# Fitting a minibinder to a deazaflavin-dependent nitroreductase

A loop phenylalanine stands out at this site on the deazaflavin-dependent nitroreductase from Actinomycetes, with a helical tyrosine nearby and the enzyme's N-terminus to one side. An 89-residue minibinder meets this surface with its second and third helices. Every structure and outcome here is a computed prediction, with no laboratory measurement behind it.

Target sequence: MIVHQVGAVTAIAASKAGQPELPGWYHNLRAHPDTTIEVGPDRREVHARIATDAERAALWPGFVAIFPAFDLYQRAIGTRPIPIVILEPR

Starting binder: PLALLQSQYNELRGIKNELARLRDAGDRAAIRQKAPAVRRTLQSVAEKMVAVVYAVRPSNLSKQERRDIKDALDRAQDQIQRILAILLQ

A model of the two together, with the target as the first chain:
Amino acid sequence: MIVHQVGAVTAIAASKAGQPELPGWYHNLRAHPDTTIEVGPDRREVHARIATDAERAALWPGFVAIFPAFDLYQRAIGTRPIPIVILEPR
Amino acid sequence: PLALLQSQYNELRGIKNELARLRDAGDRAAIRQKAPAVRRTLQSVAEKMVAVVYAVRPSNLSKQERRDIKDALDRAQDQIQRILAILLQ
Repeated sequence: MIVHQVGAVTAIAASKAGQPELPGWYHNLRAHPDTTIEVGPDRREVHARIATDAERAALWPGFVAIFPAFDLYQRAIGTRPIPIVILEPR
Repeated sequence: PLALLQSQYNELRGIKNELARLRDAGDRAAIRQKAPAVRRTLQSVAEKMVAVVYAVRPSNLSKQERRDIKDALDRAQDQIQRILAILLQ
């Protein structure tokens, strides 16, 4: 998963490249949002939630800056926005 | 399209393995030196993956052929994400 960090905020884009389906891990995090992630050498206890539309709009340019192909994926998917999952410390 | 995706996956695996060795050795300078070329390769591979997504939409592929392509796309994307995670550490 591609992780985008701004301060304490960690976020992940939920795409299967340009395919219309959402990735299996997205469904798993939706079902079990309290989990542990690894960021480099660190393990963090997090709560996963879906970014609001406003939060997604604010975060998306950062994902594209990291990996410009996210715009290609979004175009291939069409109107369904690629969800951003926010991982909050818990 | 399947053969292309499998070839791209193998290239990505090689890149990921090399970067993982450098990460495990603590050689962040070598990773930073390689990062621009690696990022260009990731972009090129992602462009090919998207081209495959578009190409298979109108095609007369069997259900199994479509599944094989989707699995190959998923494997390639997984390697891209692993590579990016190393670059961003």

At the start, binder helix 2 runs from target I66 and F67 past Y73 to A76. Helix 3 reaches from target K16, Q19 and E21 across to I2 and I66. Each trial edits the parent sequence, meaning the best binder so far, and is compared with it.

## Helix 3 and the target's N-terminus

Should you prioritize K70S+Q81D? Yes, predicted binding rises. Serine trades the lysine's salt bridge with target E21 for a hydrogen bond to target Q19, while binder D74 loses its own bond to Q19 and binder Q43 loses one to target A69's backbone. Aspartate 81 rests against target I2, as glutamine did. These exchanges do not clearly explain the gain. Both edits enter the parent sequence.

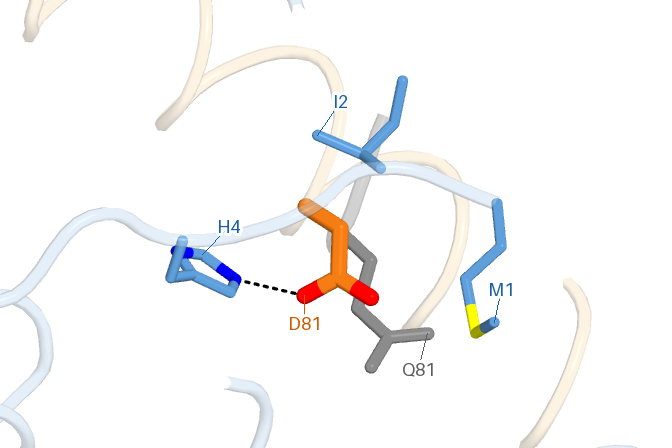
Q81D beside target M1, I2 and H4, with the old side chain gray, the new one orange and target residues blue. These views use one predicted model apiece and draw its polar contacts as dashes; the discussion ignores those that don't recur across predictions.

What's the verdict on D81G+L84A? Strongly unfavourable, with much weaker predicted binding. Glycine only grazes target M1 and I2, and alanine gives up the leucine's contact with target H4 and F67. Binder R39 also loses its bond to target I66's backbone. Shrinking both side chains probably leaves this patch poorly filled.

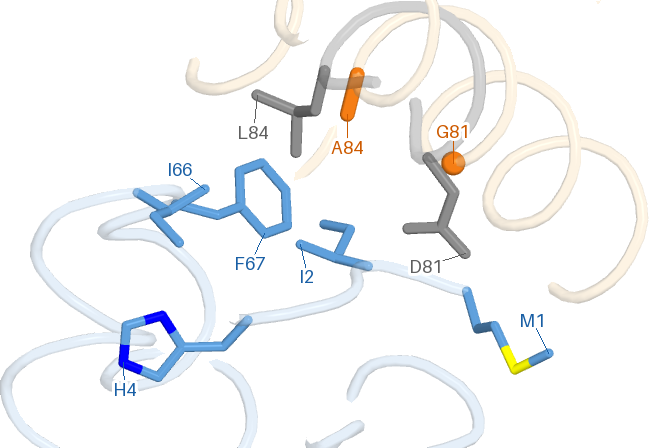
L84A and D81G near target M1, I2, H4, I66 and F67.

Is the M49I+L88K variant predicted to bind worse than the parent sequence? Yes, it is worse. Position 49, on helix 2, remains at the fringe of target A17 and Y73. Lysine 88 abandons the leucine's packing against target I66 and only brushes target V3 and Q5, so a contact lost without replacement may explain the drop.

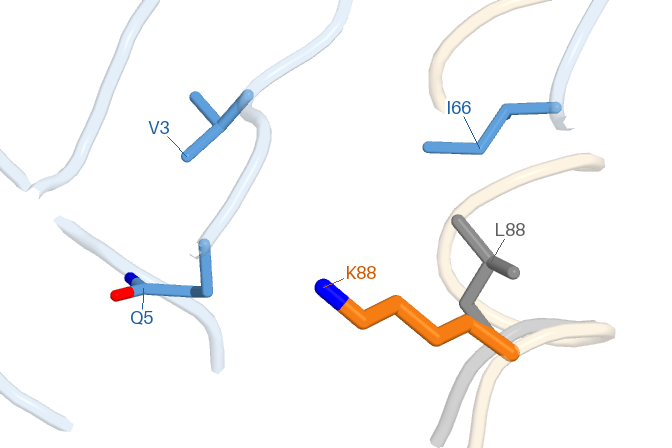
L88K with target V3, Q5 and I66.

## Helix 2 and the target's helical face

Will R39Y+L42H let the binder engage the target more strongly? No, far less strongly in the prediction. Tyrosine lies against target F67 but lacks the arginine's hydrogen bond to target I66's backbone. Histidine meets target A69, whereas leucine only skimmed F67. Binder Q43, A46 and E47 gain contacts too, but these apparently cannot offset the lost bond or the cost of a polar ring at 42.

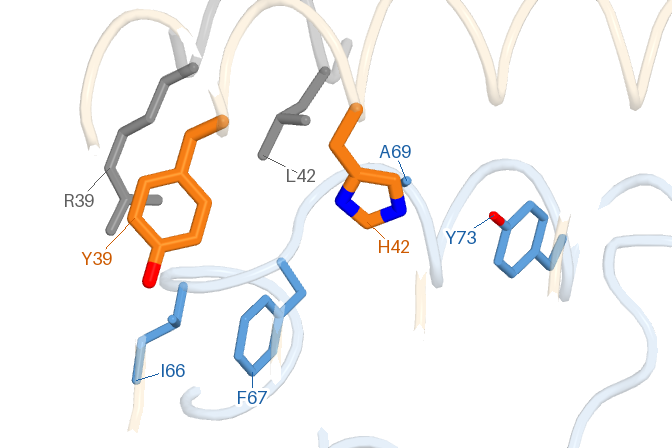
R39Y and L42H beside target I66, F67, A69 and Y73.

Is R57I+L88N expected to increase affinity? No, a decrease is expected. Arginine 57 hydrogen-bonds to target A76's backbone, while the shorter, nonpolar isoleucine makes no lasting contact. On helix 3, asparagine 88 hardly reaches target I66, which leucine covered. Either loss could matter.

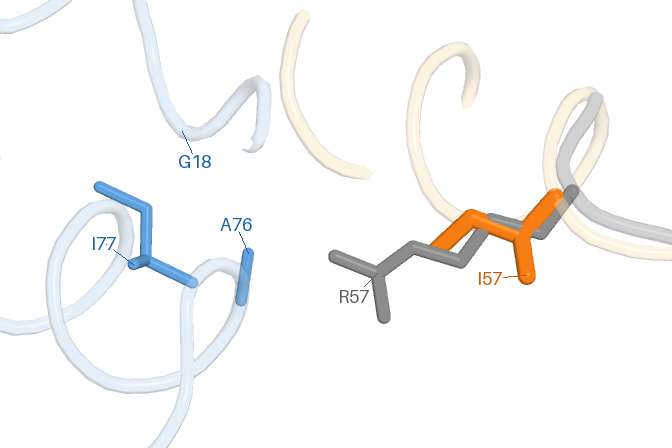
R57I near target G18, A76 and I77.

Does A46L+V50A deserve priority? No, predicted binding falls sharply. In the parent sequence, A46 fits against target F67 and Y73, and V50 against target L72 and Y73. The variant has no reliable modelled placement, so its contacts are unknown. Crowding at 46 and a gap at 50 are plausible causes.

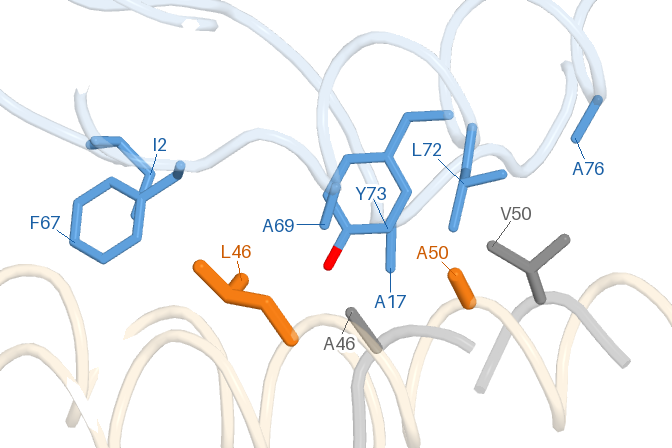
A46L and V50A among target residues including F67, A69, L72 and Y73.

How does Q43M+L73F fare? Unfavourably, with weaker predicted binding. Methionine settles against target F67, P68 and A69, where glutamine made only glancing contact. On helix 3, phenylalanine adds target A17 to the leucine's contact with Q19, but binder S70 loses its bond to Q19. The ring may disturb that polar pairing.

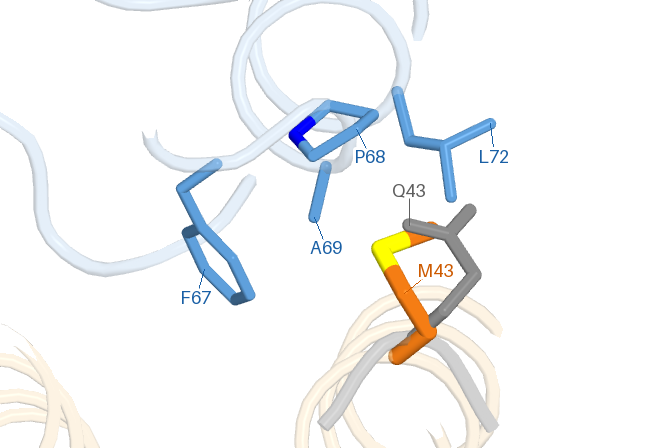
Q43M next to target F67, P68, A69 and L72.

Does L42V+D81A bind worse than the parent sequence? No, it is predicted to be about equivalent. Valine sits more firmly against target F67 than leucine did, alanine 81 contacts target M1 in place of I2, and binder A46 loses its packing with target Y73. These small shifts may cancel out. Neither edit is kept.

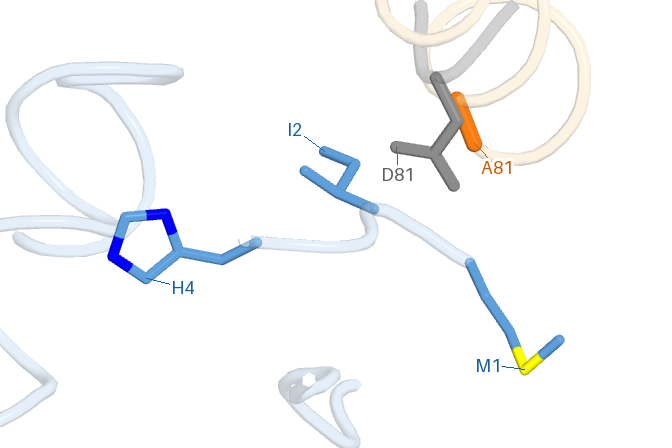
D81A beside target M1, I2 and H4.

## Helix 3 from target V3 to K16

Will L84I+L88Q strengthen the binder's hold? Yes, a stronger hold is predicted. Isoleucine keeps the contact with target F67 and exchanges H4 for I2, placing it between hydrophobic partners. Glutamine trades packing against target I66 for a hydrogen bond to target V3's backbone. Together they plausibly secure the target's N-terminal stretch, though their shares cannot be separated. Both join the parent sequence.

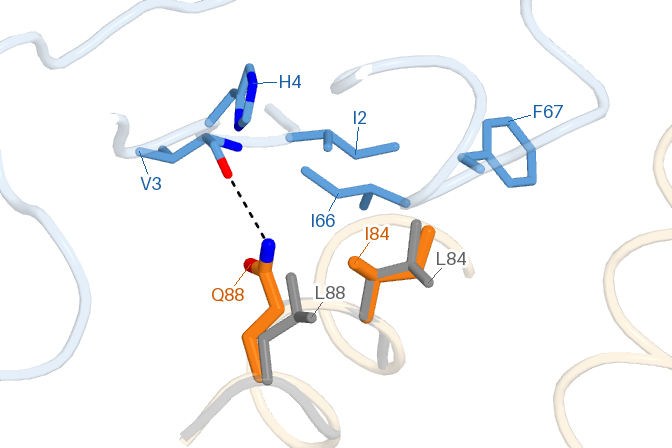
L84I and L88Q with target I2, V3, H4, I66 and F67.

Should S70T+Q77I raise affinity? No, a large decrease is expected. Threonine loses the serine's bond to target Q19. Glutamine 77 both hydrogen-bonds to target Y73 and lies against it, whereas isoleucine turns to target K16 and A17. New packing by binder L42, Q43 and D81 seems a poor exchange for those polar links.

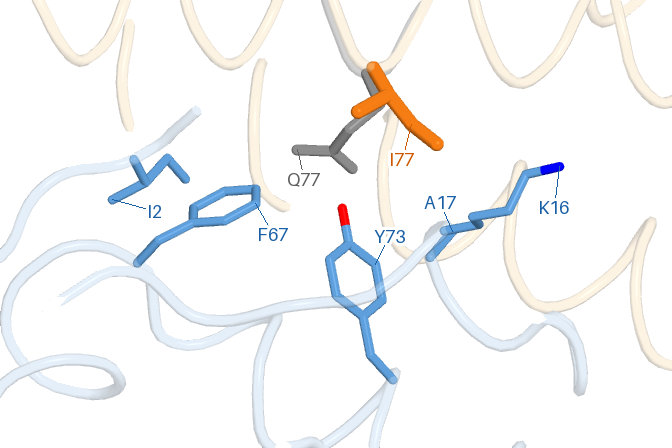
Q77I among target I2, K16, A17, F67 and Y73.

## Around target Y73 and Q19

Is A46D+S70Q one to prioritize? No, predicted binding drops steeply, and the model cannot place the binder with confidence. Aspartate puts a charge where alanine nestled against target Y73, and burying a charge is usually costly. Glutamine may also be too long to reproduce the serine's bond to target Q19.

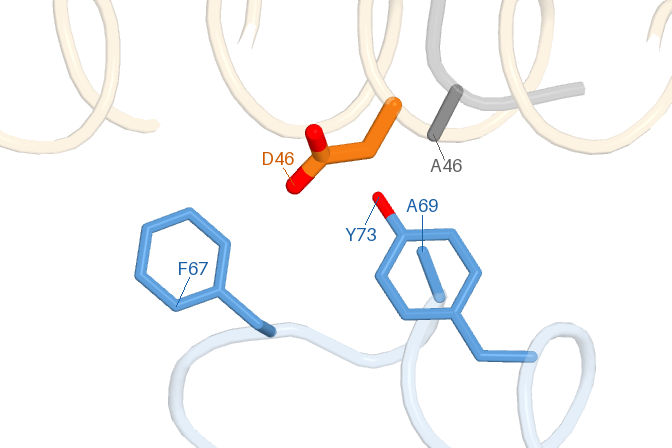
A46D near target F67, A69 and Y73.

What's the verdict on R57W+S70L? Very unfavourable for predicted binding, with no dependable docked arrangement. The edits replace the residues that hydrogen-bond to target A76's backbone and to target Q19. Bulky, largely nonpolar side chains are probably poor substitutes at these polar sites.

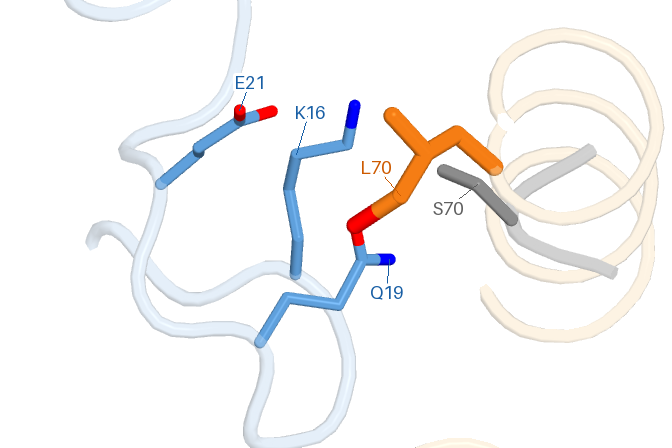
S70L beside target K16, Q19 and E21.

Is A46D+E47N a weaker binder than the parent sequence? Yes, it is predicted to be far weaker, and its position on the target is uncertain. Binder E47 only brushed target L72, so suspicion falls on the charge introduced beside target Y73. Both trials containing A46D fit that reading, although neither tests it alone.

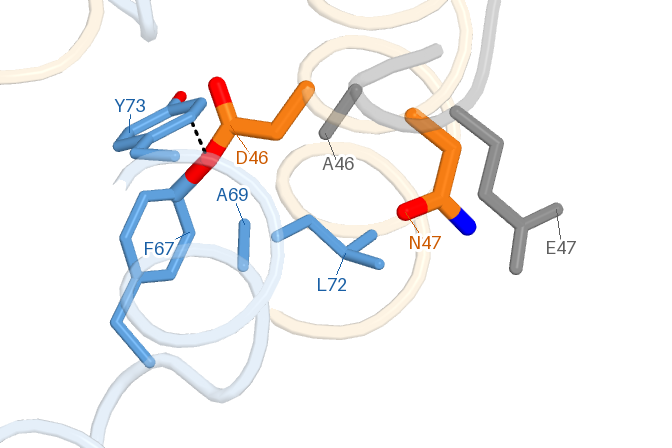
A46D and E47N with target F67, A69, L72 and Y73.

Will S70L+L73W engage the target more strongly? No, much less strongly, by prediction. Leucine 70 touches target Q19 but cannot hydrogen-bond to it. Tryptophan leaves Q19, the partner of binder L73, for target A17 and Y73. Binder A46 loses its contact with Y73 and binder Q88 its bond to target V3, suggesting that the added bulk shifts the whole binder.

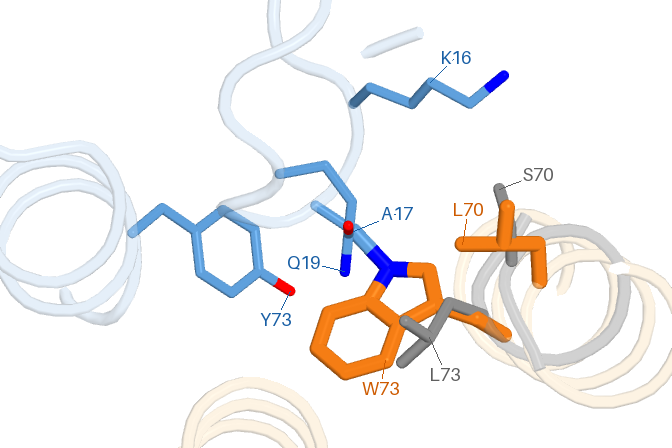
L73W and S70L among target K16, A17, Q19 and Y73.

Is S70D+D81T expected to improve affinity? No, a large decline is expected. Aspartate 70 keeps the bond to target Q19 and adds a salt bridge with target K16. Threonine 81 still touches target M1 but loses the backbone hydrogen bond that D81 makes in this parent sequence. That loss may contribute, but D81A was tolerated alongside L42V in an earlier parent sequence, so the contacts leave the size of the drop unexplained.

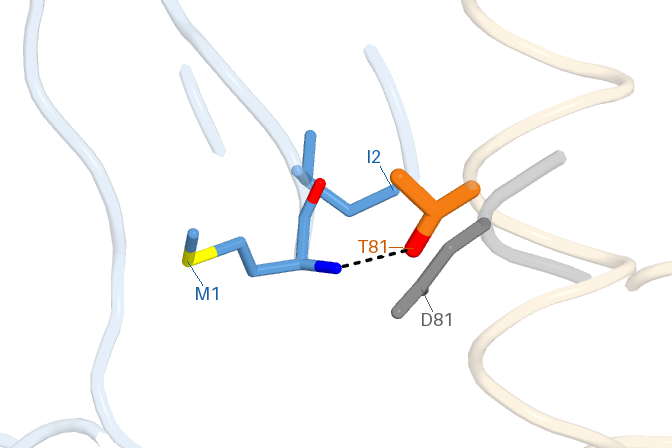
D81T next to target M1 and I2.

Should L42I+L73F go high on your list? No, predicted binding falls substantially. Isoleucine 42, like leucine, only skims target F67. Phenylalanine again spreads across target A17 and Q19, while binder S70 switches its bond from Q19 to target K16 and binder Q88 loses its bond to target V3. Despite new packing by binder Q43 and E47, a ring at 73 again seems to unsettle helix 3.

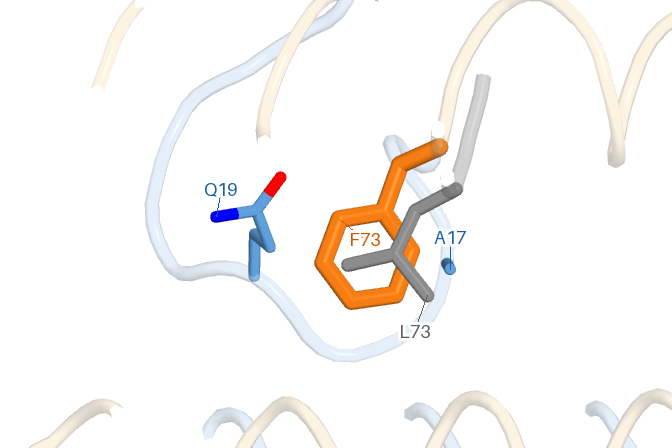
L73F against target A17 and Q19.

## Beside target I66 and F67

How does E47D+Q88M come out? Unfavourably, as predicted binding weakens. Position 47 stays marginal to target L72. Methionine restores packing against target I66 but forfeits the glutamine's bond to target V3's backbone. Binder D81 gains contact with target I2, and binder A46 loses it with target Y73. The result suggests that hydrogen bonding serves position 88 better than hydrophobic contact.

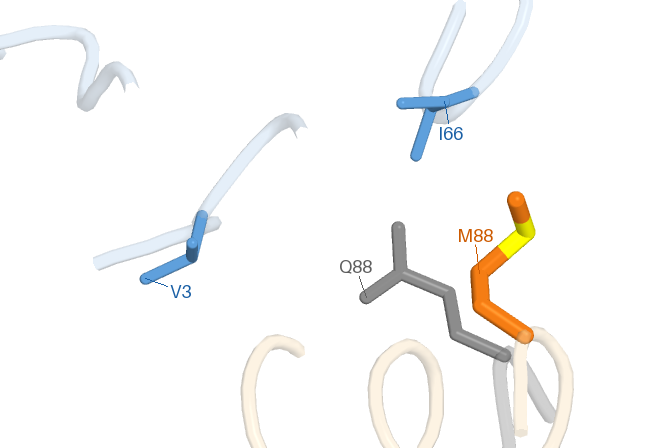
Q88M with target V3 and I66.

Is R39M+I84L worse at binding than the parent sequence? Yes, far worse in the prediction. Methionine cannot make the arginine's bond to target I66's backbone and only grazes I66 and F67. Leucine 84 keeps target F67 but lets go of I2. As with R39Y, extra packing along helix 2 apparently fails to compensate.

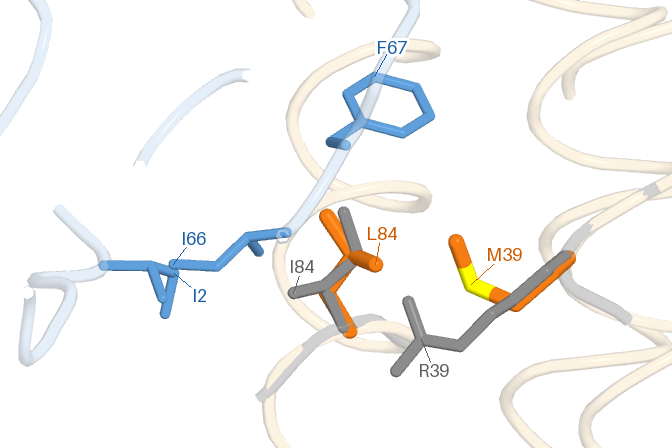
I84L and R39M beside target I2, I66 and F67.

Will A46L+I84V give a tighter hold on the target? No, a much looser one is predicted. Valine retains the isoleucine's partners, target I2 and F67. Leucine 46 extends beyond target Y73 to F67 and A69, and binder L42 and Q43 gain contacts. However, binder R39 loses its bond to target I66, V53 its packing with target G18, and Q77 its packing with Y73. The larger residue at 46 may wedge the surfaces apart.

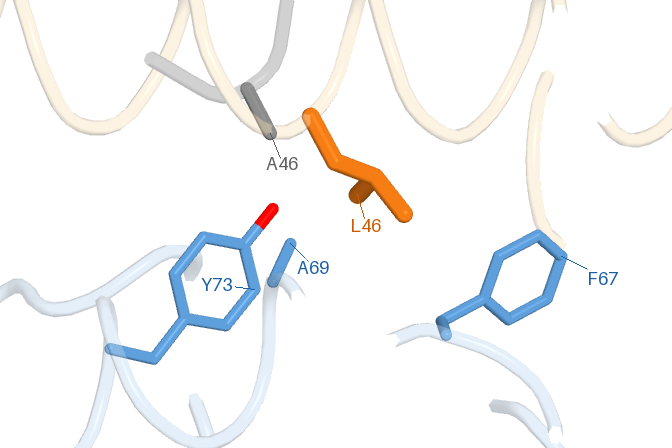
A46L among target F67, A69 and Y73.

## What this target wants

The best design carries K70S+Q81D+L84I+L88Q. It is predicted to bind far better than the starting binder, and its interface is modelled with confidence.

Final binder: PLALLQSQYNELRGIKNELARLRDAGDRAAIRQKAPAVRRTLQSVAEKMVAVVYAVRPSNLSKQERRDISDALDRAQDQIDRIIAILQQ

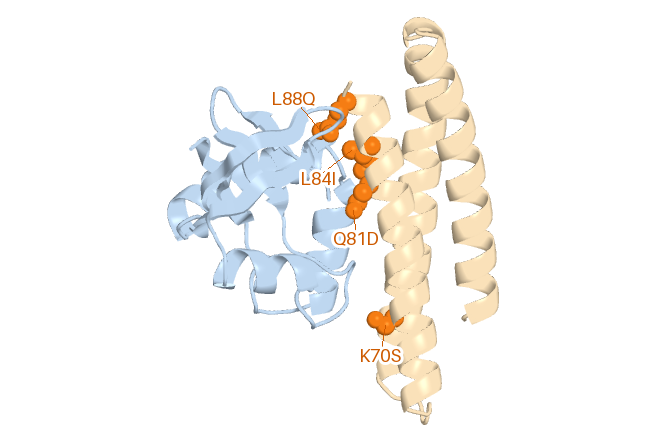
The final complex, with the target pale blue, the binder pale orange and side chains that differ from the start shown as orange spheres.

Because the edits came in pairs, preferences at single positions are inferences. On helix 2, the predictions favor a small alanine at 46 against target Y73, supported by hydrophobic contact from binder V50, V53 and Y54. Arginines at 39 and 57 flank this patch and hydrogen-bond to the target backbone at I66 and A76.

On helix 3, they favor serine at 70 and leucine at 73 beside target Q19, with aspartate at 74 pairing with target K16 and glutamine at 77 bonding to target Y73. Isoleucines at 80 and 84 cover target F67, and the latter also reaches target I2. Aspartate at 81 and glutamine at 88 bond to the target backbone at M1 and V3, although position 81 may tolerate alanine.

The predictions argue against bulk or charge at binder position 46, larger residues at 70, aromatic rings at 73, shrinking 84, and giving up the hydrogen bonds at 39, 57, 77 or 88. Across this site, they favor a close fit with well-placed polar links over simply adding contact.